Scientist: An arginine projects from a helix of our target, the abortive phage infection protein from Bacillales, beside a phenylalanine and a strand with an accessible backbone. The design facing this site is a 92-residue minibinder.

The target sequence is: MDVKEIEGLVEGLRTGELNEVYVRKEDFLSFRSVLVKQKDFKHFRGIAAQGGHAVYHYLETARS

The starting design is: SEKLEKLLENAYLFMLKAHVSGLISTLEFTETDEPPSFEVKAKVERIGKNKVRGWIIVGNVRFNVIIAGEDPEKKFKEILKRLKELAKEAQQ

The predicted pose of the binder on its target:
């Protein structure tokens, strides 16, 4: 997963065009490396799923 | 820092494996605005006979967990111990 692809997924979550983004275990670090650079990074929440992947959501209220 | 990034990688992989294996019932994670550090912070509370809720901060990631089943406090302590070991190893 490259940076431009991840930026598109992050923007889709931010705007609500995407309700969820599925991130495979092998893509975690690359996805996170882009996510933590976003000014609104606190609005994103990852939830572990039973398959070993994470599902990311955008929260209207930032988490601390 | 490369050491903190390696710590976070190892912590993520461990926590995901713990969730898949059933050691952790529910696992959520968010990024914090705290400066990244090697100090592992945690809090746990019993929320039922066989259930605890807690959080663990590693670097700038907060892991929120629910652990259910036999001896959930012991399971939380084992997870915390492993994360502290990873943090020590990352500093070496």
């Amino acid at each position: 997963m490259d940076v431009k692809e991840i930026e598109g997924l992050v923007e889709g979550l931010r705007t609500g065009e995407l309700n969820e983004v599925y991130v495979r275990k092998e893509d975690f670090l690359s996805f996170r490396s882009v996510l933590v650079k976003q000014k609104d990074f606190k609005h994103f929440r990852g939830i572990a799923a039973q398959g070993g992947h994470a599902v990311y959501h955008y929260l209207e209220t930032a988490r601390s | 820092s490369e050491k903190l990034e390696k710590l976070l990688e190892n912590a993520y992989l461990f926590m995901l494996k713990a969730h898949v294996s059933g050691l952790i019932s529910t696992l959520e994670f968010t990024e914090t605005d705290e400066p990244p550090s090697f100090e592992v912070k945690a809090k746990v509370e019993r929320i039922g006979k066989n259930k605890v809720r807690g959080w663990i901060i590693v670097g700038n990631v907060r892991f929120n967990v629910i652990i259910a089943g036999e001896d959930p406090e012991k399971k939380f302590k084992e997870i915390l111990k492993r994360l502290k070991e990873l943090a020590k190893e990352a500093q070496q």

How do they fit together?

Colleague: The structures and binding effects here are plausible, but all are computed predictions rather than measurements. The binder's first helix lies against target residues including Phe28, Leu29, Ala48 and that arginine, Arg32. Its first strand pairs with the target's strand through backbone hydrogen bonds to Gly46 and Ala48, and the following loop reaches target Lys42. Each variant is compared with the parent, meaning the best design so far.

Scientist: What does H19L/T30Q do, with one mutation in that helix and one in that strand?

Colleague: Predicted binding is about the same, so the starting design remains the parent. Binder Leu19 rests against target Ala48 and Ala49, as the histidine does. Binder Gln30 exchanges threonine's contact with target Arg45 for one with Arg63 and a hydrogen bond to the Lys42 backbone. Elsewhere, binder Leu16 gains target Gly52, while binder Tyr12 loses its packing against target Arg32. The gains and losses may cancel.

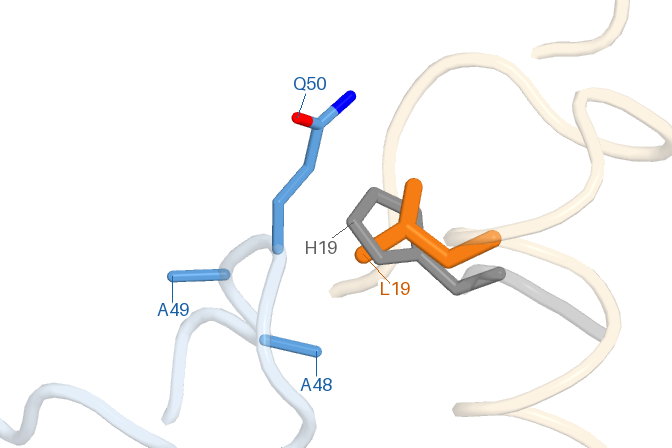
H19L is shown near target Ala48, Ala49 and Gln50, with the old side chain gray, the new one orange and the target's residues blue. These views use one predicted model apiece and draw its polar contacts as dashes; the description keeps to bonds found in a majority of the models.

Scientist: What about Y12D/T30I, again in the helix and strand?

Colleague: That variant comes out behind in the prediction. In the parent, Tyr12 lies against target Phe28 and Arg32 and hydrogen-bonds to the arginine, while binder Thr30 meets target Arg45. The variant has no reliable placement, so its contacts are unknown. Losing the aromatic ring could be costly, but this pair doesn't separate the two mutations.

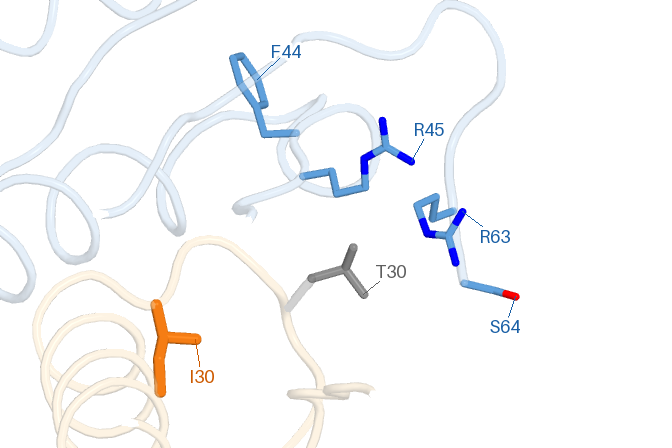
T30I is laid onto the parent's pose near target Phe44, Arg45, Arg63 and Ser64.

Scientist: And F29L alone, in the binder's first strand?

Colleague: It is predicted to bind more weakly. Binder Phe29 sits among target Phe28, Gly46, Ala54 and Tyr56, with its backbone bonded to Gly46. How the leucine variant docks is uncertain. Leucine is also hydrophobic, but it is smaller and lacks a flat ring, so it probably fills this space less well.

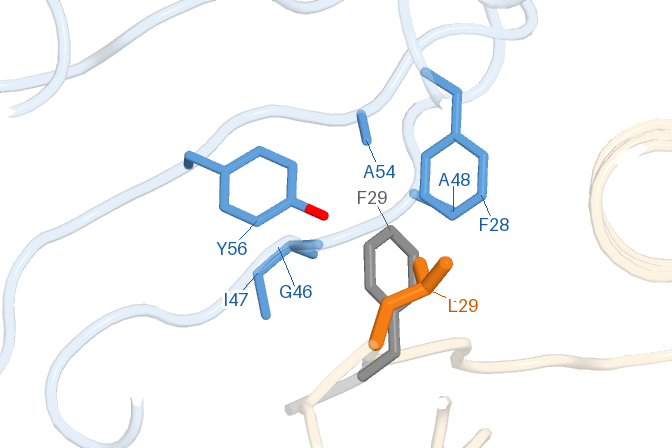
F29L is shown among target Phe28, Gly46, Ile47, Ala48, Ala54 and Tyr56.

Scientist: How does L8D/T26H fare, in the first helix and first strand respectively?

Colleague: Predicted binding is much stronger, and this becomes the parent. Binder Leu8 only grazes target Arg32, whereas Asp8 lies against it and forms a salt bridge. Binder His26 brushes target Ile47, where threonine has no lasting contact. Binder Val20 also gains target Gly51, although binder Leu16, His19 and Phe29 lose their packing against target Ala48, Ala49 and Ala54, respectively. Pairing a carboxylate with the positive arginine is an attractive explanation, but neither mutation appears alone, so the credit belongs to the pair.

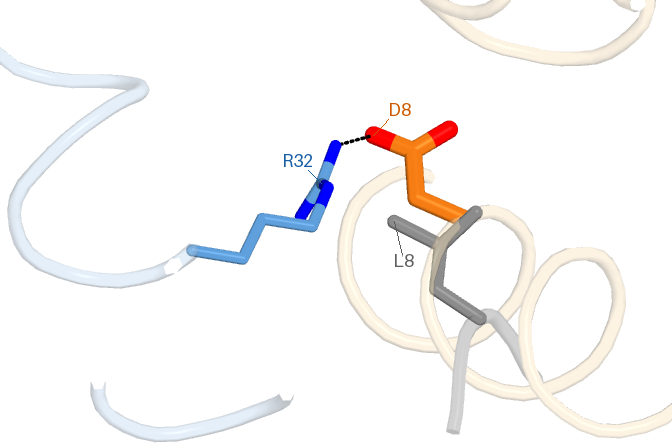
L8D is shown beside target Arg32.

Scientist: On that parent, what happens with the strand mutations E28R/F29H?

Colleague: The variant falls far behind in the prediction, with no dependable binding arrangement. The parent's Glu28 lightly touches target Arg45, Gly46 and Ile47, and its Phe29 contacts target Phe28, Gly46 and Tyr56. An arginine might be repelled by target Arg45, and histidine offers a smaller, more polar ring to a largely hydrophobic patch. Either or both could be responsible.

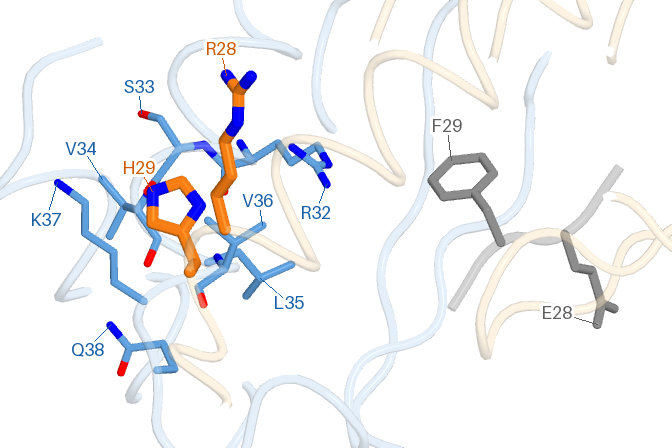
E28R/F29H is laid onto the parent's pose, with target residues Arg32 through Gln38 drawn.

Scientist: What does F29W give?

Colleague: It is predicted to bind more tightly and is carried forward. Binder Trp29 keeps phenylalanine's contacts with target Phe28, Gly46 and Tyr56, including the backbone bond to Gly46. It also reaches target Ile47, Ala48 and Ala54 and hydrogen-bonds to Tyr56. The larger indole seems to fill the space better, and it has an NH donor that phenylalanine's ring lacks.

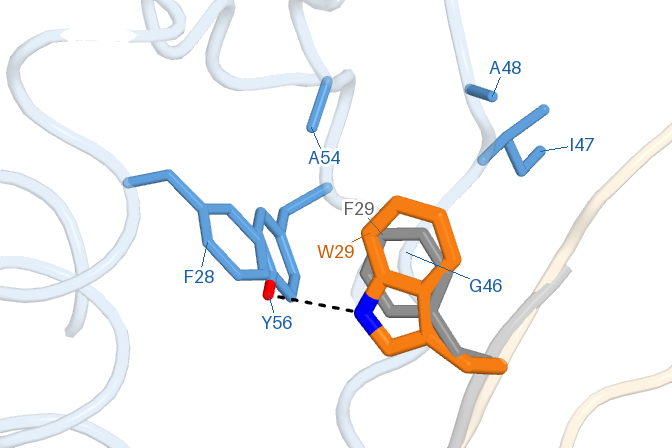
F29W is shown among target Phe28, Gly46, Ile47, Ala48, Ala54 and Tyr56.

Scientist: And W29L from there?

Colleague: Predicted binding is much weaker, so tryptophan stays. The variant cannot be placed with confidence, but leucine is unlikely to span the surface from target Phe28 to Ala54, and its side chain cannot hydrogen-bond to target Tyr56. This agrees with F29L in suggesting a preference for a large aromatic group.

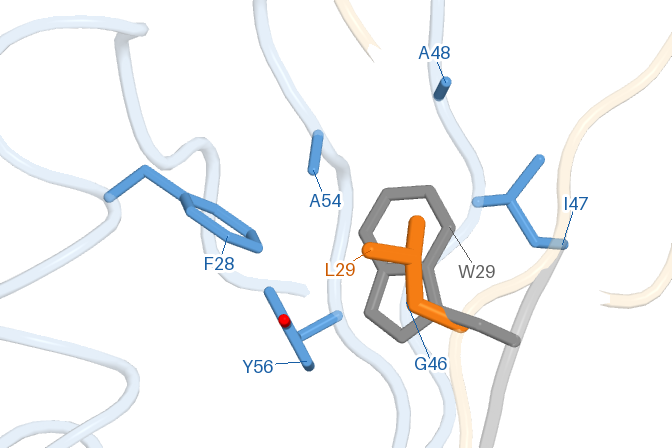
W29L is shown with target Phe28, Gly46, Ile47, Ala48, Ala54 and Tyr56.

Scientist: In the first helix, what is the effect of E9F?

Colleague: It comes out behind in the prediction. Both glutamate and phenylalanine at binder position 9 lean on target Leu29, so the contacts don't explain the loss. A hydrophobic neighbor on the target does not guarantee that a more hydrophobic side chain will help.

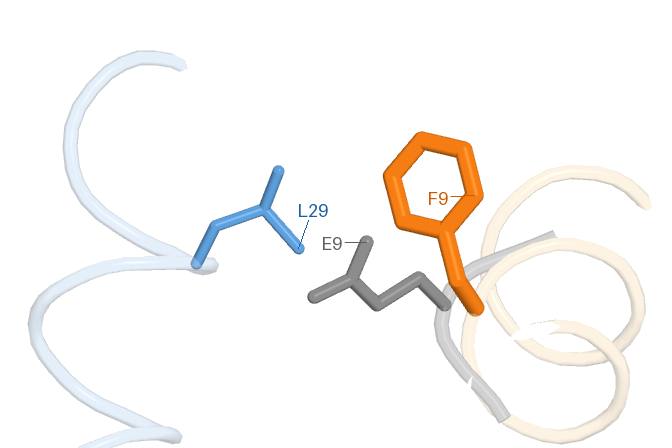
E9F is shown beside target Leu29.

Scientist: What about V20I, farther along that helix?

Colleague: It is predicted to bind far more weakly. Binder Val20 sits against Gly51 in a target loop, and the isoleucine variant has no trustworthy docking. Glycine has no side chain, so the binder approaches the target's backbone directly here. There may be too little room for even one more carbon.

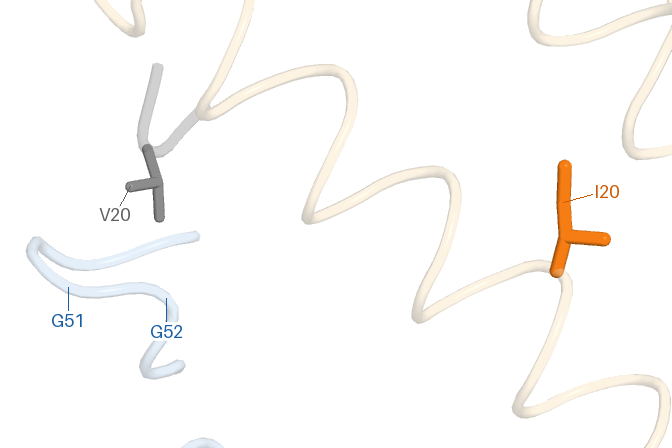
V20I is laid onto the parent's pose near target Gly51 and Gly52.

Scientist: How does Y12A/R62Q compare, pairing the helix with the binder's fourth strand?

Colleague: It lands far behind in the prediction, and the binder shifts on the target. Binder Ala12 keeps neither of tyrosine's contacts with target Phe28 and Arg32. Binder Asp8 also loses its salt bridge to target Arg32, and binder Trp29 its hydrogen bond to target Tyr56. Position 62 has no persistent contact before or after, making the missing ring the likelier cause, though the pair cannot establish that.

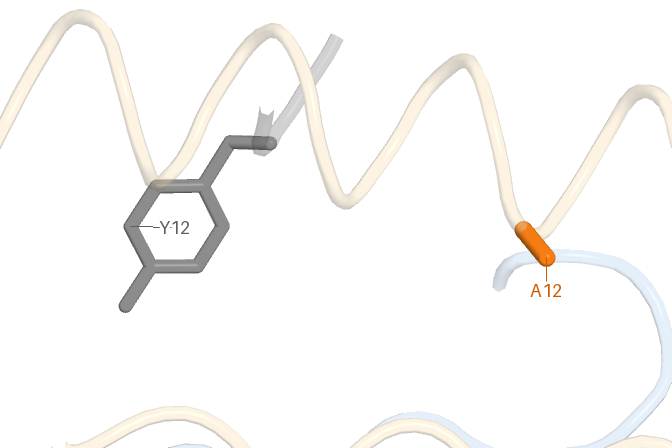
Y12A is shown with the old binder laid onto the new pose and no target residue close enough to be drawn.

Scientist: What happens with L27R, in the first strand?

Colleague: Predicted binding is far weaker, and the variant's position is unresolved. Binder Leu27 both rests on target Ala48 and pairs with its backbone. Arginine could in principle make the same backbone bond, so the trouble may be a long, charged side chain at a nonpolar contact.

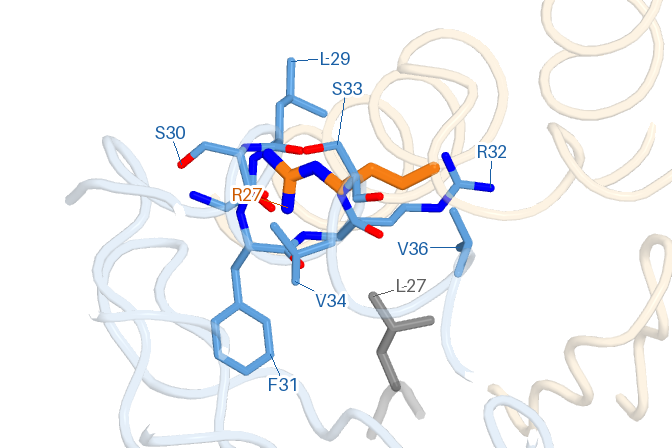
L27R is laid onto the parent's pose, with target residues including Phe28, Leu29, Arg32 and Val36 drawn.

Scientist: And E31R, in the same strand?

Colleague: This one is predicted to bind much more weakly. Binder Glu31 forms a salt bridge with target Arg32 and lies against target Val36 and Phe41. No reliable arrangement emerges for the variant. Reversing the charge removes the acidic partner and probably puts two positive groups close together.

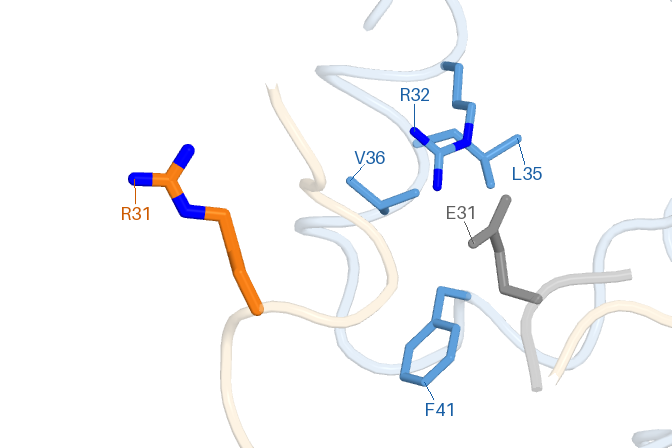
E31R is laid onto the parent's pose near target Arg32, Leu35, Val36 and Phe41.

Scientist: What does H19I do in the helix?

Colleague: It comes out far behind in the prediction. The parent's His19 contacts target Ala48, while the variant's contacts cannot be assigned. Leucine is tolerated here in H19L/T30Q, albeit on a different parent, so hydrophobicity alone is an unlikely cause. Isoleucine branches next to the backbone, which may fit this helical position poorly.

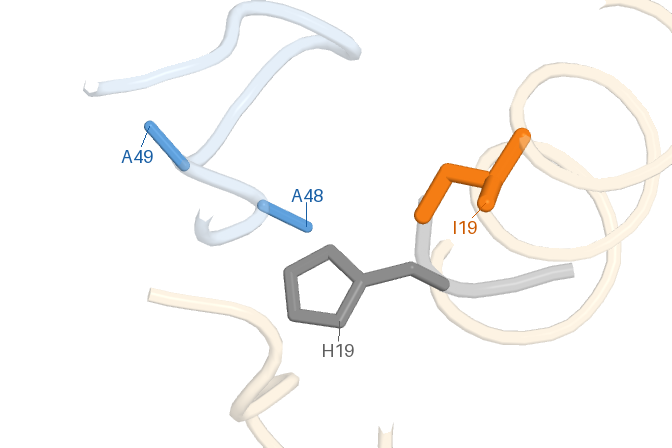
H19I is laid onto the parent's pose beside target Ala48 and Ala49.

Scientist: How about Y12D by itself?

Colleague: Predicted binding is much weaker, with no convincing placement on the target. Binder Tyr12 spreads its ring across target Phe28 and Arg32, a surface that short, charged aspartate probably cannot cover. This isolates the tyrosine's importance and fits both paired variants that remove it. Being near target Arg32 is apparently not enough to make a position suit an acid.

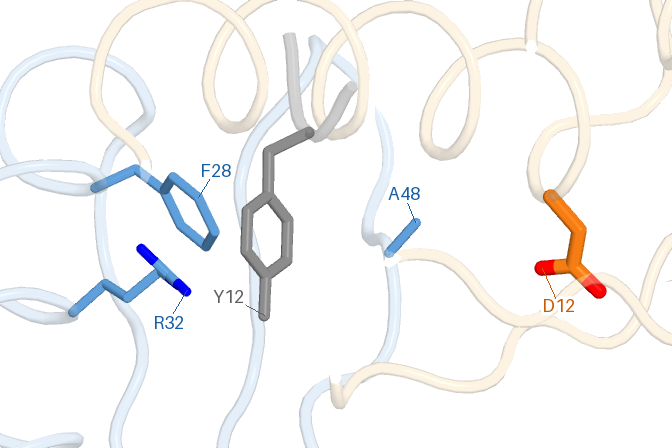
Y12D is laid onto the parent's pose near target Phe28, Arg32 and Ala48.

Scientist: What comes of N60D, in a binder loop?

Colleague: Predicted binding is essentially unchanged, and the parent keeps asparagine. Binder Asn60 hydrogen-bonds to target Arg32 in the starting design, but has no lasting target contact in this parent. Neither does aspartate, so the added charge seems to go unused.

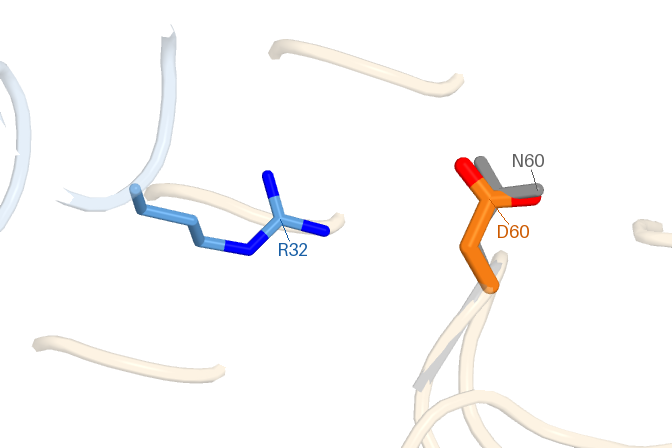
N60D is shown with target Arg32.

Scientist: And D33V, in the loop after the first strand?

Colleague: That variant is predicted to bind more weakly. Binder Asp33 lies against target Lys42 and forms a salt bridge with it. Valine preserves the packing but cannot pair with the charge, which suggests that the salt bridge itself contributes.

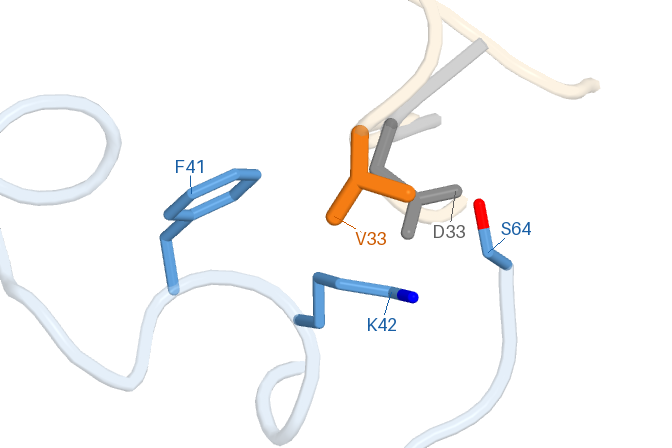
D33V is shown near target Phe41, Lys42 and Ser64.

Scientist: What does R62V do in the fourth strand?

Colleague: It comes out about level in the prediction and is not carried forward. Neither arginine nor valine at binder position 62 holds a contact with the target, consistent with a peripheral role in this parent.

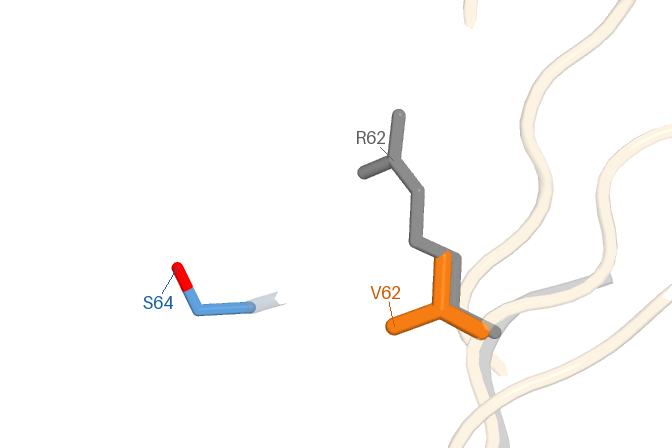
R62V is shown with target Ser64.

Scientist: Back in the first helix, how does V20A fare?

Colleague: It comes out ahead in the prediction and becomes the parent. Where binder Val20 presses on target Gly51, Ala20 just skims Gly51 and Gly52, and binder Leu16 regains target Ala48. Together with V20I, this suggests that a small side chain lets the helix settle against the target. Alanine's tendency to favor helices may also help.

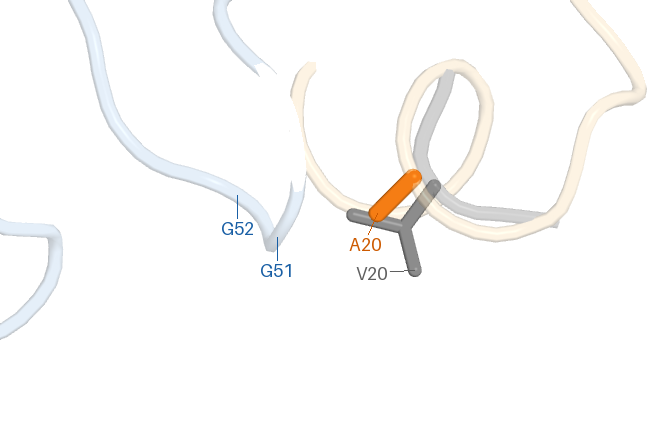
V20A is shown beside target Gly51 and Gly52.

Scientist: What about T32S/R62A, in the loop after the first strand and in the fourth strand?

Colleague: Predicted binding is weaker, so the parent stands. In this parent, Thr32 lightly touches target Phe41 and binder Arg62 grazes target Ser64, and neither replacement maintains a contact. Binder Asp33 also trades its packing against target Phe41 for Ser64. The earlier tolerance of R62V hints at the loop as the cause, but neither mutation is isolated.

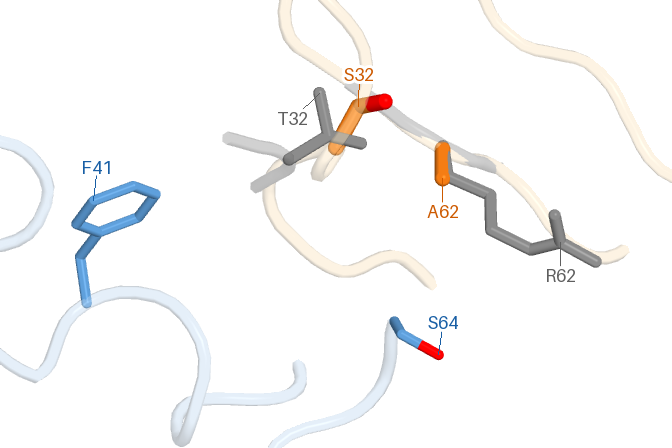
T32S/R62A is shown with target Phe41 and Ser64.

Scientist: Which design is best overall?

Colleague: The one carrying L8D/V20A/T26H/F29W. It is predicted to bind much more tightly than the starting design, and its interface is modelled with confidence.

Its sequence is: SEKLEKLDENAYLFMLKAHASGLISHLEWTETDEPPSFEVKAKVERIGKNKVRGWIIVGNVRFNVIIAGEDPEKKFKEILKRLKELAKEAQQ

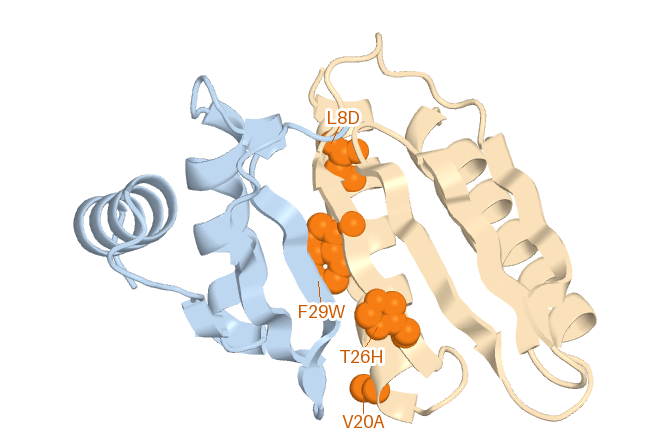
The whole final complex is shown with the target pale blue, the binder pale orange and the side chains that differ from the start as orange spheres.

Scientist: So what does this target want from a binder?

Colleague: The predictions favor a strand paired with the backbone of target Gly46 and Ala48, with a helix alongside it. On the strand, binder position 29 does best with tryptophan, which covers the patch around target Phe28 and hydrogen-bonds to Tyr56, while nonpolar binder Leu27 suits target Ala48. On the helix, binder Tyr12 supplies a ring against target Phe28 and Arg32, and a small alanine at position 20 suits the approach to target Gly51 and Gly52.

Around that core, they favor acids placed to reach the target's positive groups: binder Glu31 for target Arg32, and binder Asp33 for target Lys42. Binder Asp8 also pairs with target Arg32, though its benefit is seen only together with His26.

They argue against shrinking the aromatics at binder positions 12 and 29, putting arginine at 27 or 31, or replacing the acid at 33 with a nonpolar residue. They also disfavor phenylalanine at 9 and isoleucine at 19 or 20, so added hydrophobic bulk is expected to help only where its shape fits the target.